Binding this site meant covering greasy side chains on a set of helices while also accommodating the polar and charged groups around them, including a neighbouring acidic loop. The target was nuclear receptor NHR-99 from an unclassified Massilia (possibly just one domain of it), and the binder was a nanobody. All structures and binding outcomes here were computed rather than measured.

Target sequence: MERNIAESLMQNAQELNSTLNKICQTIEKIEGEELKREMRSGVAMVMSEAYFRLMHPIIAAHPDLDPDIDQSSGKD

Starting nanobody: QVQLQESGGGLVQAGGSLRLSCAASGTIDNIAGMGWYRQAPGKEREFVATILSNGGTGYADSVKGRFTISRDNAKNTVYLQMNSLKPEDTAVYYCAVLRRSRRNSNKLRGYWGQGTQVTVSS

Modelled complex:
Amino acid sequence: MERNIAESLMQNAQELNSTLNKICQTIEKIEGEELKREMRSGVAMVMSEAYFRLMHPIIAAHPDLDPDIDQSSGKD
Amino acid sequence: QVQLQESGGGLVQAGGSLRLSCAASGTIDNIAGMGWYRQAPGKEREFVATILSNGGTGYADSVKGRFTISRDNAKNTVYLQMNSLKPEDTAVYYCAVLRRSRRNSNKLRGYWGQGTQVTVSS
């Protein structure tokens, strides 16, 4: 995988994660418990698969693109 | 880092049950979700089940109604109760953990366990 492609894919994957976080928050506002449970199930599957199918291969090819790698301060 | 310790695998006859456990330790703040994947010989690793920190659970269609994922937050441990096991459930089962970065909750990092073998005999 060429570096410029991996960088673009990583940026797009991070934007997807941001949107999924917002979806998680909105799902908690659903009043029907059965529908809320179904939507929680859907977002759980998407978050898991987005990381392990999309981001993990990028990080395997280019380890320095790992979102945690810039922990330079050591204050984590 | 996150360290994952899996247990509970083994050999069971079809129709039987097993309960897998995965304990997370190390840098375990901001866990977004915990779950299970599996890999049968000659196949790609596939999604089985996940549980998010908000309590949301997701299951692959092939295991719905037979498998139940649960989490003990005090122990940072995820469980997979596997009932009505079939020979096609035979695989190495991997614990998976997603952690959010403390600086940016939109940045996720995933961790895999080393796997535990589940073998279902006919």

Numbering runs sequentially along each chain. At the start, the binder's framework residues Tyr37, Phe47 and Trp112 lay against the target's Met45, Ser48, Glu49 and Phe52. CDR2 sat near target Ala44, and CDR3 reached from Asn21 to Asp68. Each step was compared with the parent sequence, meaning the best design up to that point.

The first step put phenylalanine in place of Gly56 in CDR2, and predicted affinity was much higher. Glycine had only grazed the target's Arg40 and Ala44, whereas the ring packed against Cys24, Glu28, Arg40 and Val43. It probably filled vacant space, since even glutamate and arginine offer nonpolar stems to lean on. The mutation was kept.

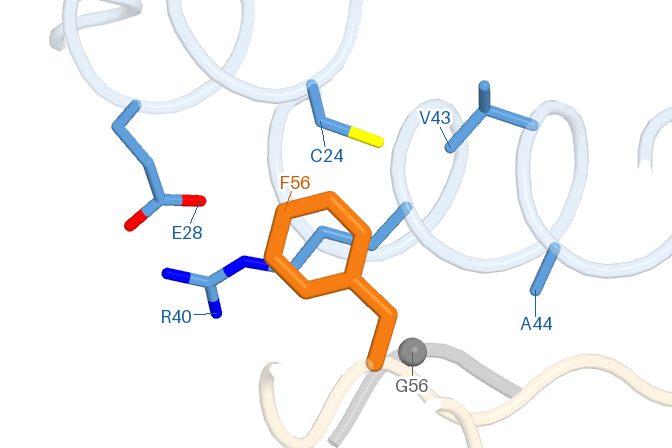
Phenylalanine in place of Gly56 near target Cys24, Glu28, Arg40 and Val43, with the old side chain gray, the new one orange and target residues blue. The close-ups each come from a single predicted structure, whose polar contacts are dashed; some don't hold up in repeat predictions, and the text doesn't count them.

Next came glycine in place of Phe56, with tyrosines in place of Arg100 and Lys107 in CDR3. The combination sharply reduced predicted affinity. No reliable pose emerged, so there were no new contacts to inspect. Losing the ring was a plausible cause, but this step could not separate the three mutations.

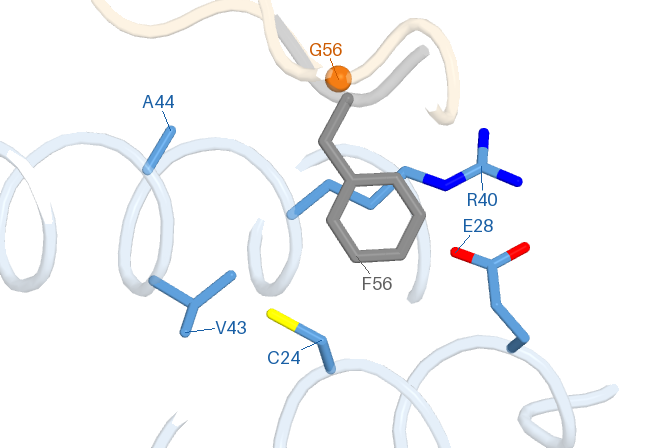
Glycine in place of Phe56, with target Cys24, Glu28, Arg40 and Val43.

According to the structural model, tyrosine in place of Lys107 alone increased binding. Lysine had rested on the target's Gln14 and Pro67. Tyrosine reached Met10, Ile59, Leu65, Asp66 and Pro67, a largely hydrophobic patch that likely suited a ring better than a charge. Binder residues 101 to 103 also gained hydrogen bonds to the target loop at Pro67 and Asp68. Tyr107 joined Phe56 in the parent sequence.

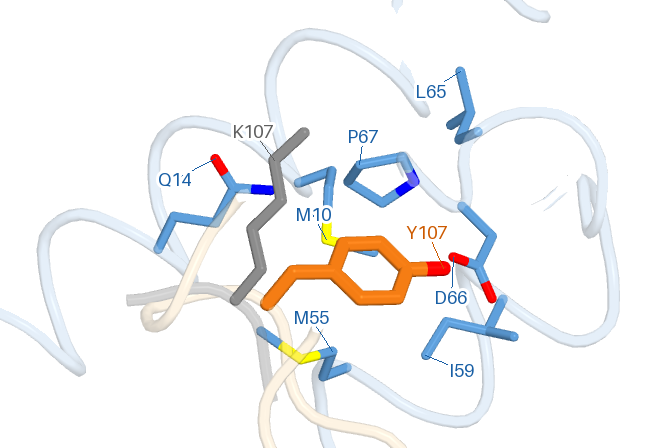
Tyrosine in place of Lys107, with target Met10, Ile59, Leu65, Asp66 and Pro67.

The binder bearing proline in place of Ser101 underperformed the parent sequence in the prediction. Proline still touched the target's Pro67 but could not donate serine's hydrogen bond to Asp68. The binder's Arg102 and Arg103 also lost hydrogen bonds to that loop, suggesting that the rigid residue disturbed this stretch of CDR3.

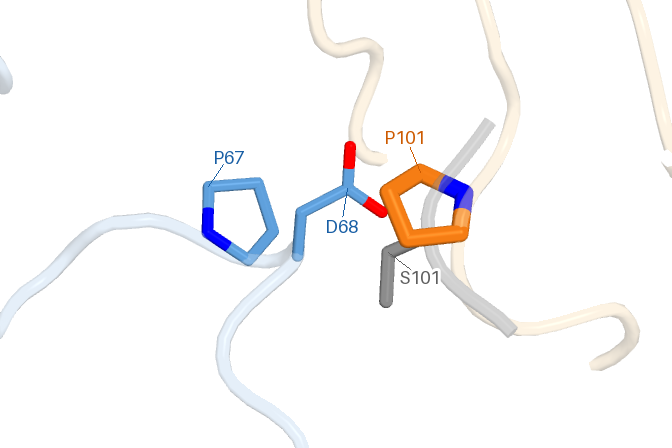
Proline in place of Ser101, beside target Pro67 and Asp68.

With tyrosine in place of Arg103, computed affinity was lower. Arginine had packed on the target's Pro67 and Asp68 and hydrogen-bonded to both, while tyrosine lay against Asp70 instead. A long, positive hydrogen-bond donor seemed the better match for this acidic loop.

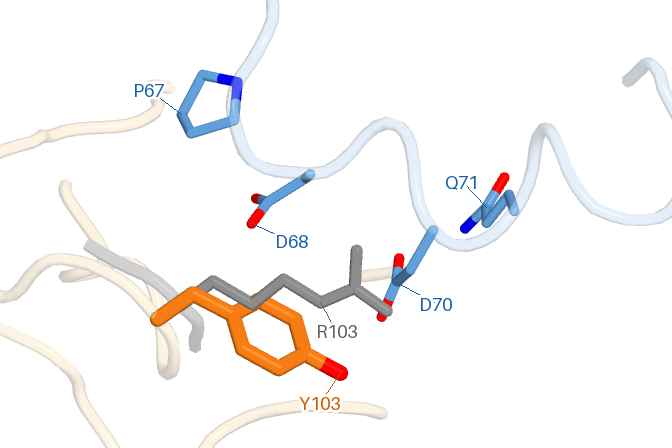
Tyrosine in place of Arg103, with target Pro67, Asp68 and Asp70.

Serine in place of Ala96, at the base of CDR3, was neutral with respect to predicted affinity. Both small side chains packed against the target's Phe52, and the hydroxyl found no bonding partner on the target. Alanine stayed.

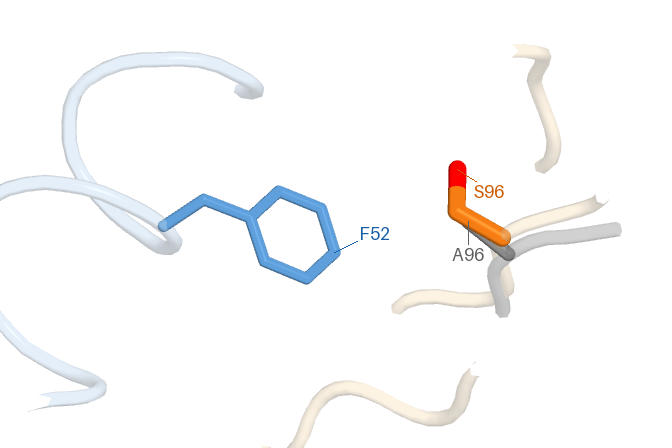
Serine in place of Ala96, next to target Phe52.

In the model, tyrosine in place of Phe56 decreased binding. The ring kept the same packing partners and even added hydrogen bonds to the target's Glu28 and the backbone of Cys24. Those bonds may not have repaid the cost of stripping water from the hydroxyl. Some CDR3 bonds to the acidic loop also disappeared, so the cause was uncertain.

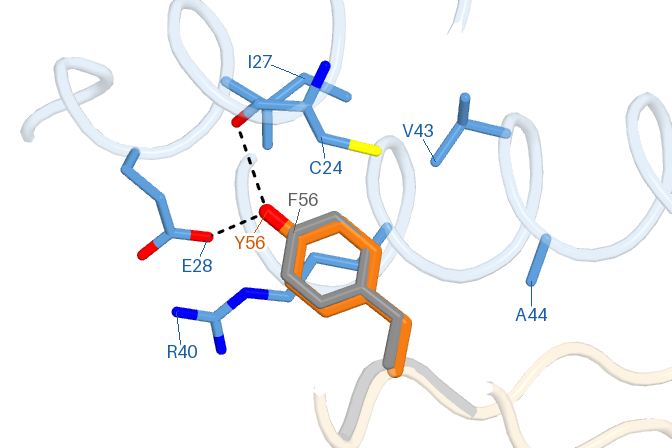
Tyrosine in place of Phe56, with target Cys24, Glu28, Arg40 and Val43.

A binder carrying serine in place of Phe56, alanine in place of Gly58 and phenylalanine in place of Leu98 was predicted to fall far behind the parent sequence. Ser56 retained only the target's Arg40. Ala58 packed on Ser41, Ala44 and Met45, while Phe98 kept Phe52 but traded Tyr51 for Ser48. The new contacts apparently did not compensate, although no one mutation could be blamed from this step.

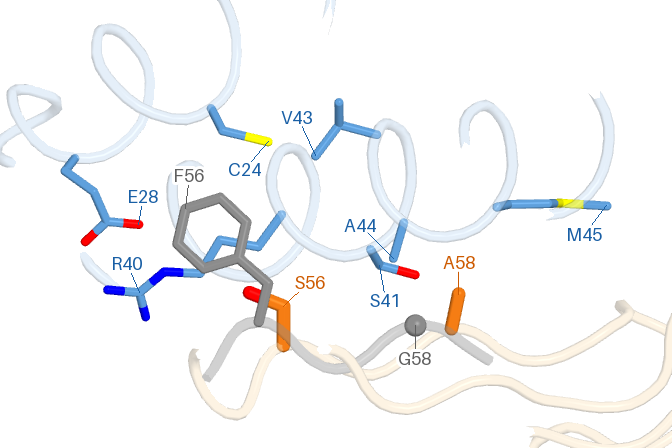
Serine in place of Phe56 and alanine in place of Gly58, with target Arg40, Ser41, Ala44 and Met45.

After phenylalanine went in place of Tyr107, expected affinity was lower. The ring stayed in the same patch, exchanging the target's Leu65 for Met55, and the binder's Arg103 lost a backbone hydrogen bond to Asp68. Tyrosine had shown no hydrogen bond to the target, so the contacts did not clearly explain its advantage.

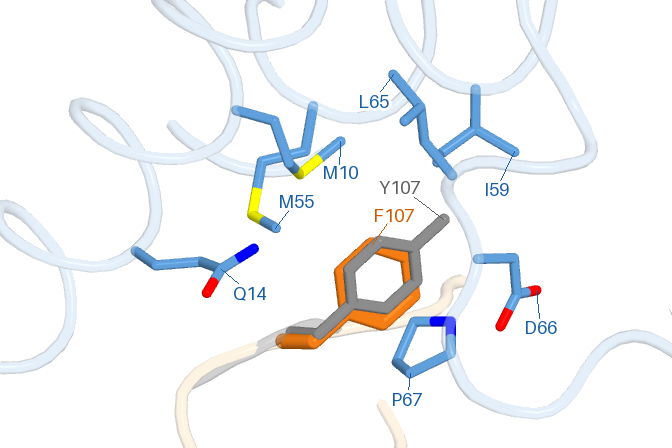
Phenylalanine in place of Tyr107, with target Met10, Met55, Ile59, Leu65 and Pro67.

Threonine in place of Asn54, lysine in place of Arg102 and leucine in place of Arg103 together greatly reduced predicted affinity. Position 54 lost a faint contact with the target's Cys24, and Lys102 preserved the backbone bond to Asp68. Leu103 gave up Pro67 and Asp68 and touched Gln71 instead. That made it the likeliest culprit, consistent with the tyrosine result there, but it was not tested alone.

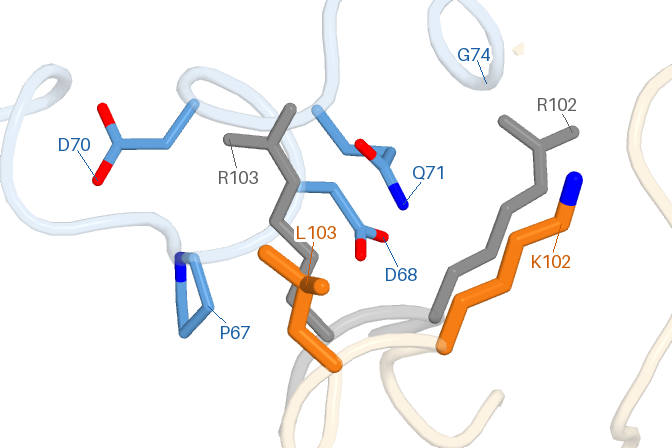
Leucine in place of Arg103 and lysine in place of Arg102, with target Pro67, Asp68 and Gln71.

The next step combined alanine in place of Gly33 in CDR1, proline in place of Ser105 and lysine in place of Arg109, and modelled binding increased. Positions 33 and 105 had no steady target contact before or after, and lysine kept arginine's salt bridges to the target's Asp66 and Asp68. The contacts therefore did not explain the gain. Stiffer binder loops were one possibility, but no single mutation could take the credit. All three were carried forward.

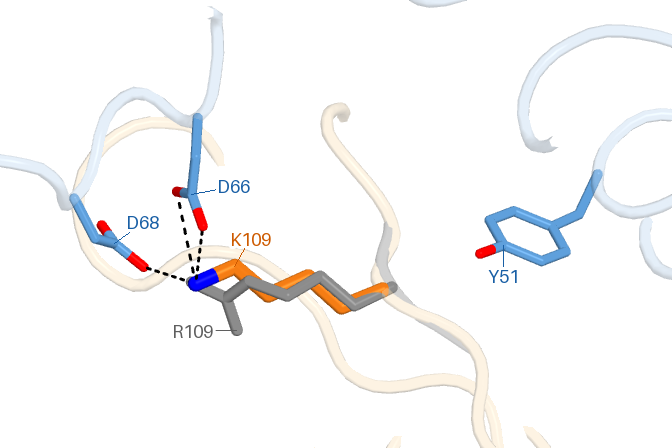
Lysine in place of Arg109, with target Tyr51, Asp66 and Asp68.

The binder bearing only serine in place of Phe56 did far worse than this new parent sequence in the prediction. Serine touched the target's Arg40 but no longer reached Cys24, Glu28 or Val43. Removing the ring was thus enough by itself for a large drop, presumably because it left that space unfilled.

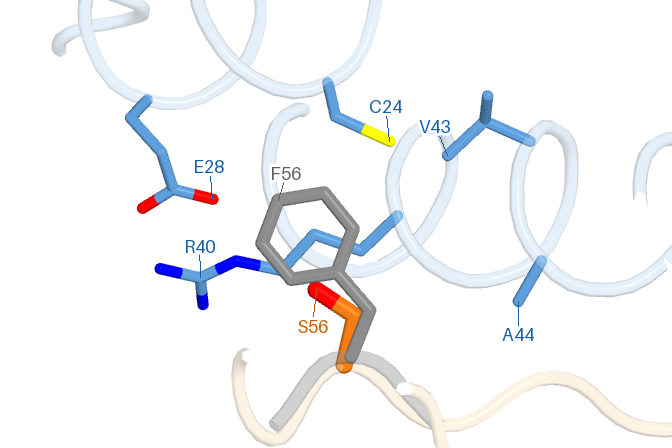
Serine in place of Phe56, with target Cys24, Glu28, Arg40 and Val43.

With aspartate in place of Phe56, predicted affinity was much lower. Aspartate formed a salt bridge with the target's Arg40, but it also put a negative charge near Glu28 and gave up most of the ring's packing. One ion pair seemed a poor substitute for filling the site.

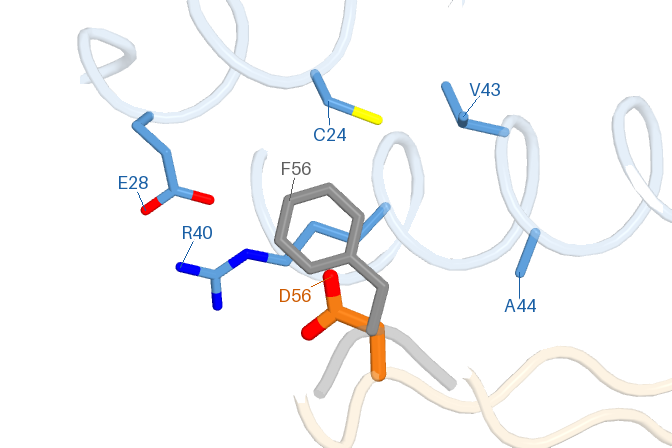
Aspartate in place of Phe56, with target Glu28, Arg40 and Val43.

Glutamine in place of Tyr59 in CDR2 was essentially neutral for computed affinity. The backbone hydrogen bond to the target's Ser41 faded to a marginal contact, which suggested that this bond contributed little. Tyrosine was retained.

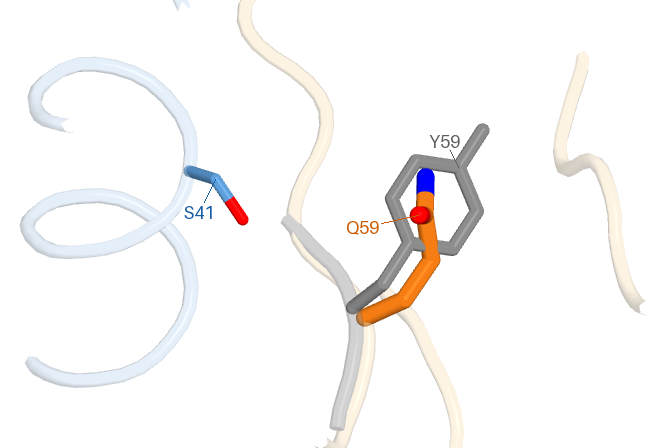
Glutamine in place of Tyr59, near target Ser41.

According to the model, glutamine in place of Thr57 left binding about the same. Both residues merely brushed the target's Arg40, Ser41 and Ala44, so the longer side chain found nothing new to hold. It was not adopted.

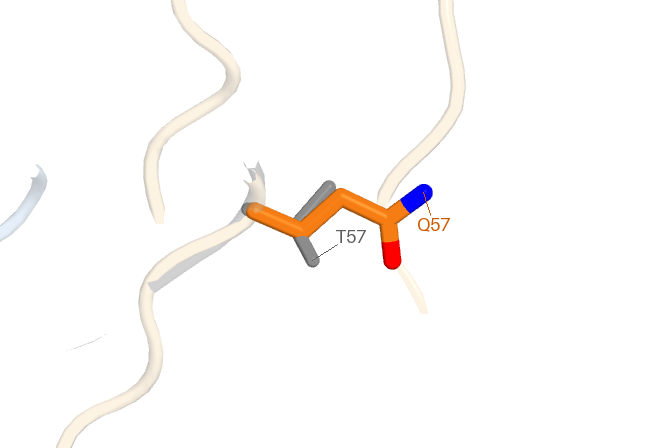
Glutamine in place of Thr57, with no target residue close enough to be drawn.

The binder bearing isoleucine in place of Asn54 was predicted to perform like the parent sequence. Isoleucine packed on the target's Cys24, which asparagine had only skimmed, but the added contact was probably too small to matter. Asparagine stayed.

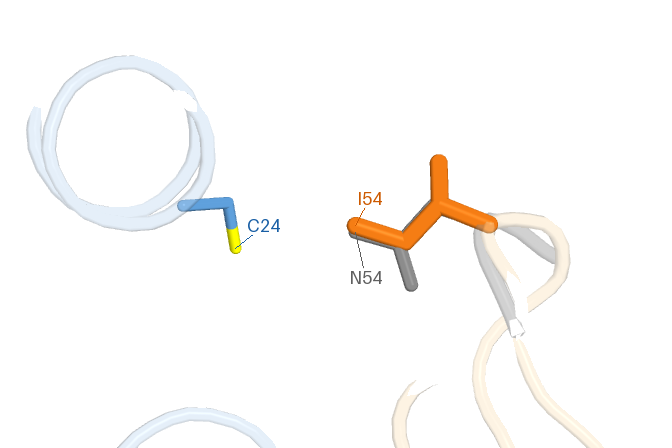
Isoleucine in place of Asn54, beside target Cys24.

After arginine went in place of Tyr59, expected affinity was about the same. Arginine kept the backbone bond to the target's Ser41, added another hydrogen bond to it and formed a salt bridge with Glu38. Water probably competed well for these bonds at the edge of the site, and the mutation was left out.

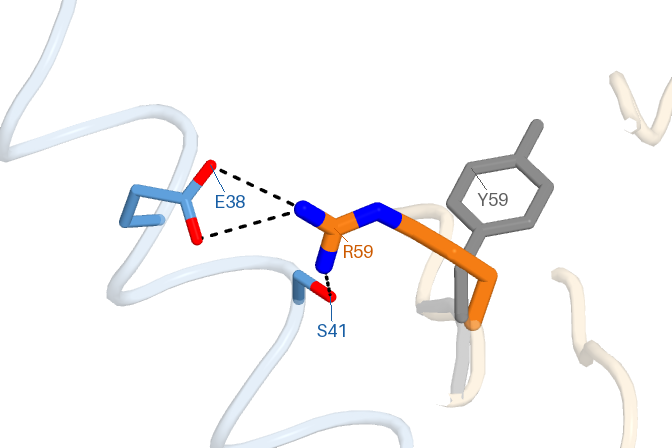
Arginine in place of Tyr59, with target Glu38 and Ser41.

Arginine in place of Gly58 severely reduced predicted affinity, and the complex could not be modelled with confidence. Glycine had sat just off the target's Ser41 and Ala44, where even alanine had made contact, so there was probably no room for a long side chain.

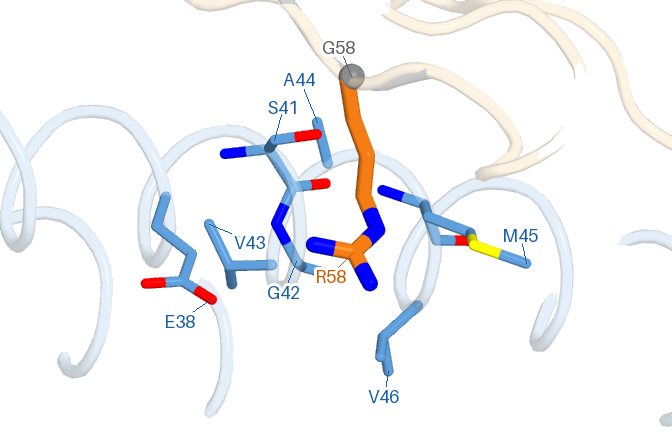
Arginine in place of Gly58, laid onto the earlier design's pose, with target Ser41, Ala44 and Met45.

The best design overall carried Ala33, Phe56, Pro105, Tyr107 and Lys109. It had a confidently modelled interface and was predicted to bind far better than the starting nanobody.

Final sequence: QVQLQESGGGLVQAGGSLRLSCAASGTIDNIAAMGWYRQAPGKEREFVATILSNGFTGYADSVKGRFTISRDNAKNTVYLQMNSLKPEDTAVYYCAVLRRSRRNPNYLKGYWGQGTQVTVSS

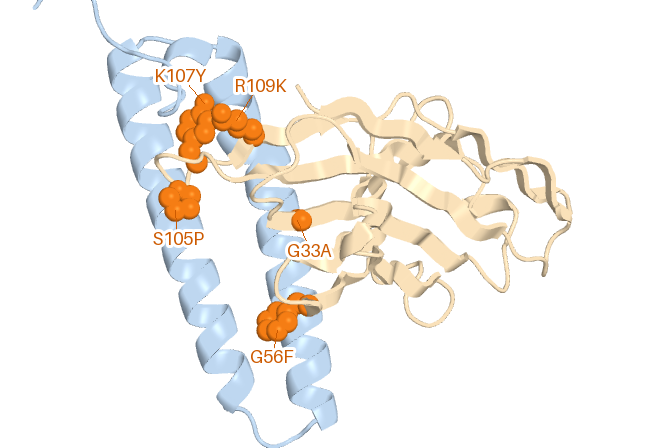
The whole final complex, with the target pale blue, the binder pale orange and side chains that differ from the start shown as orange spheres.

Taken together, the predictions favored two aromatic anchors on the binder: phenylalanine at 56 against the target's Cys24, Glu28, Arg40 and Val43, and tyrosine at 107 against Met10, Ile59, Leu65 and Pro67. The two ring types were not interchangeable at either position. Between them, the binder's Tyr37, Phe47, Leu98 and Trp112 covered the helical face from target Met45 to Phe52, though none was tested alone.

At the target's acidic loop, the predictions favored hydrogen-bond donors and positive charge, supplied by the binder's Ser101, Arg103 and Lys109. They also favored keeping glycine at 58, while the mutations tried singly at 54, 57, 59 and 96 made little difference. The changes they argued against were a small or acidic residue at 56, a bulky one at 58, proline at 101 and tyrosine, or probably leucine, at 103.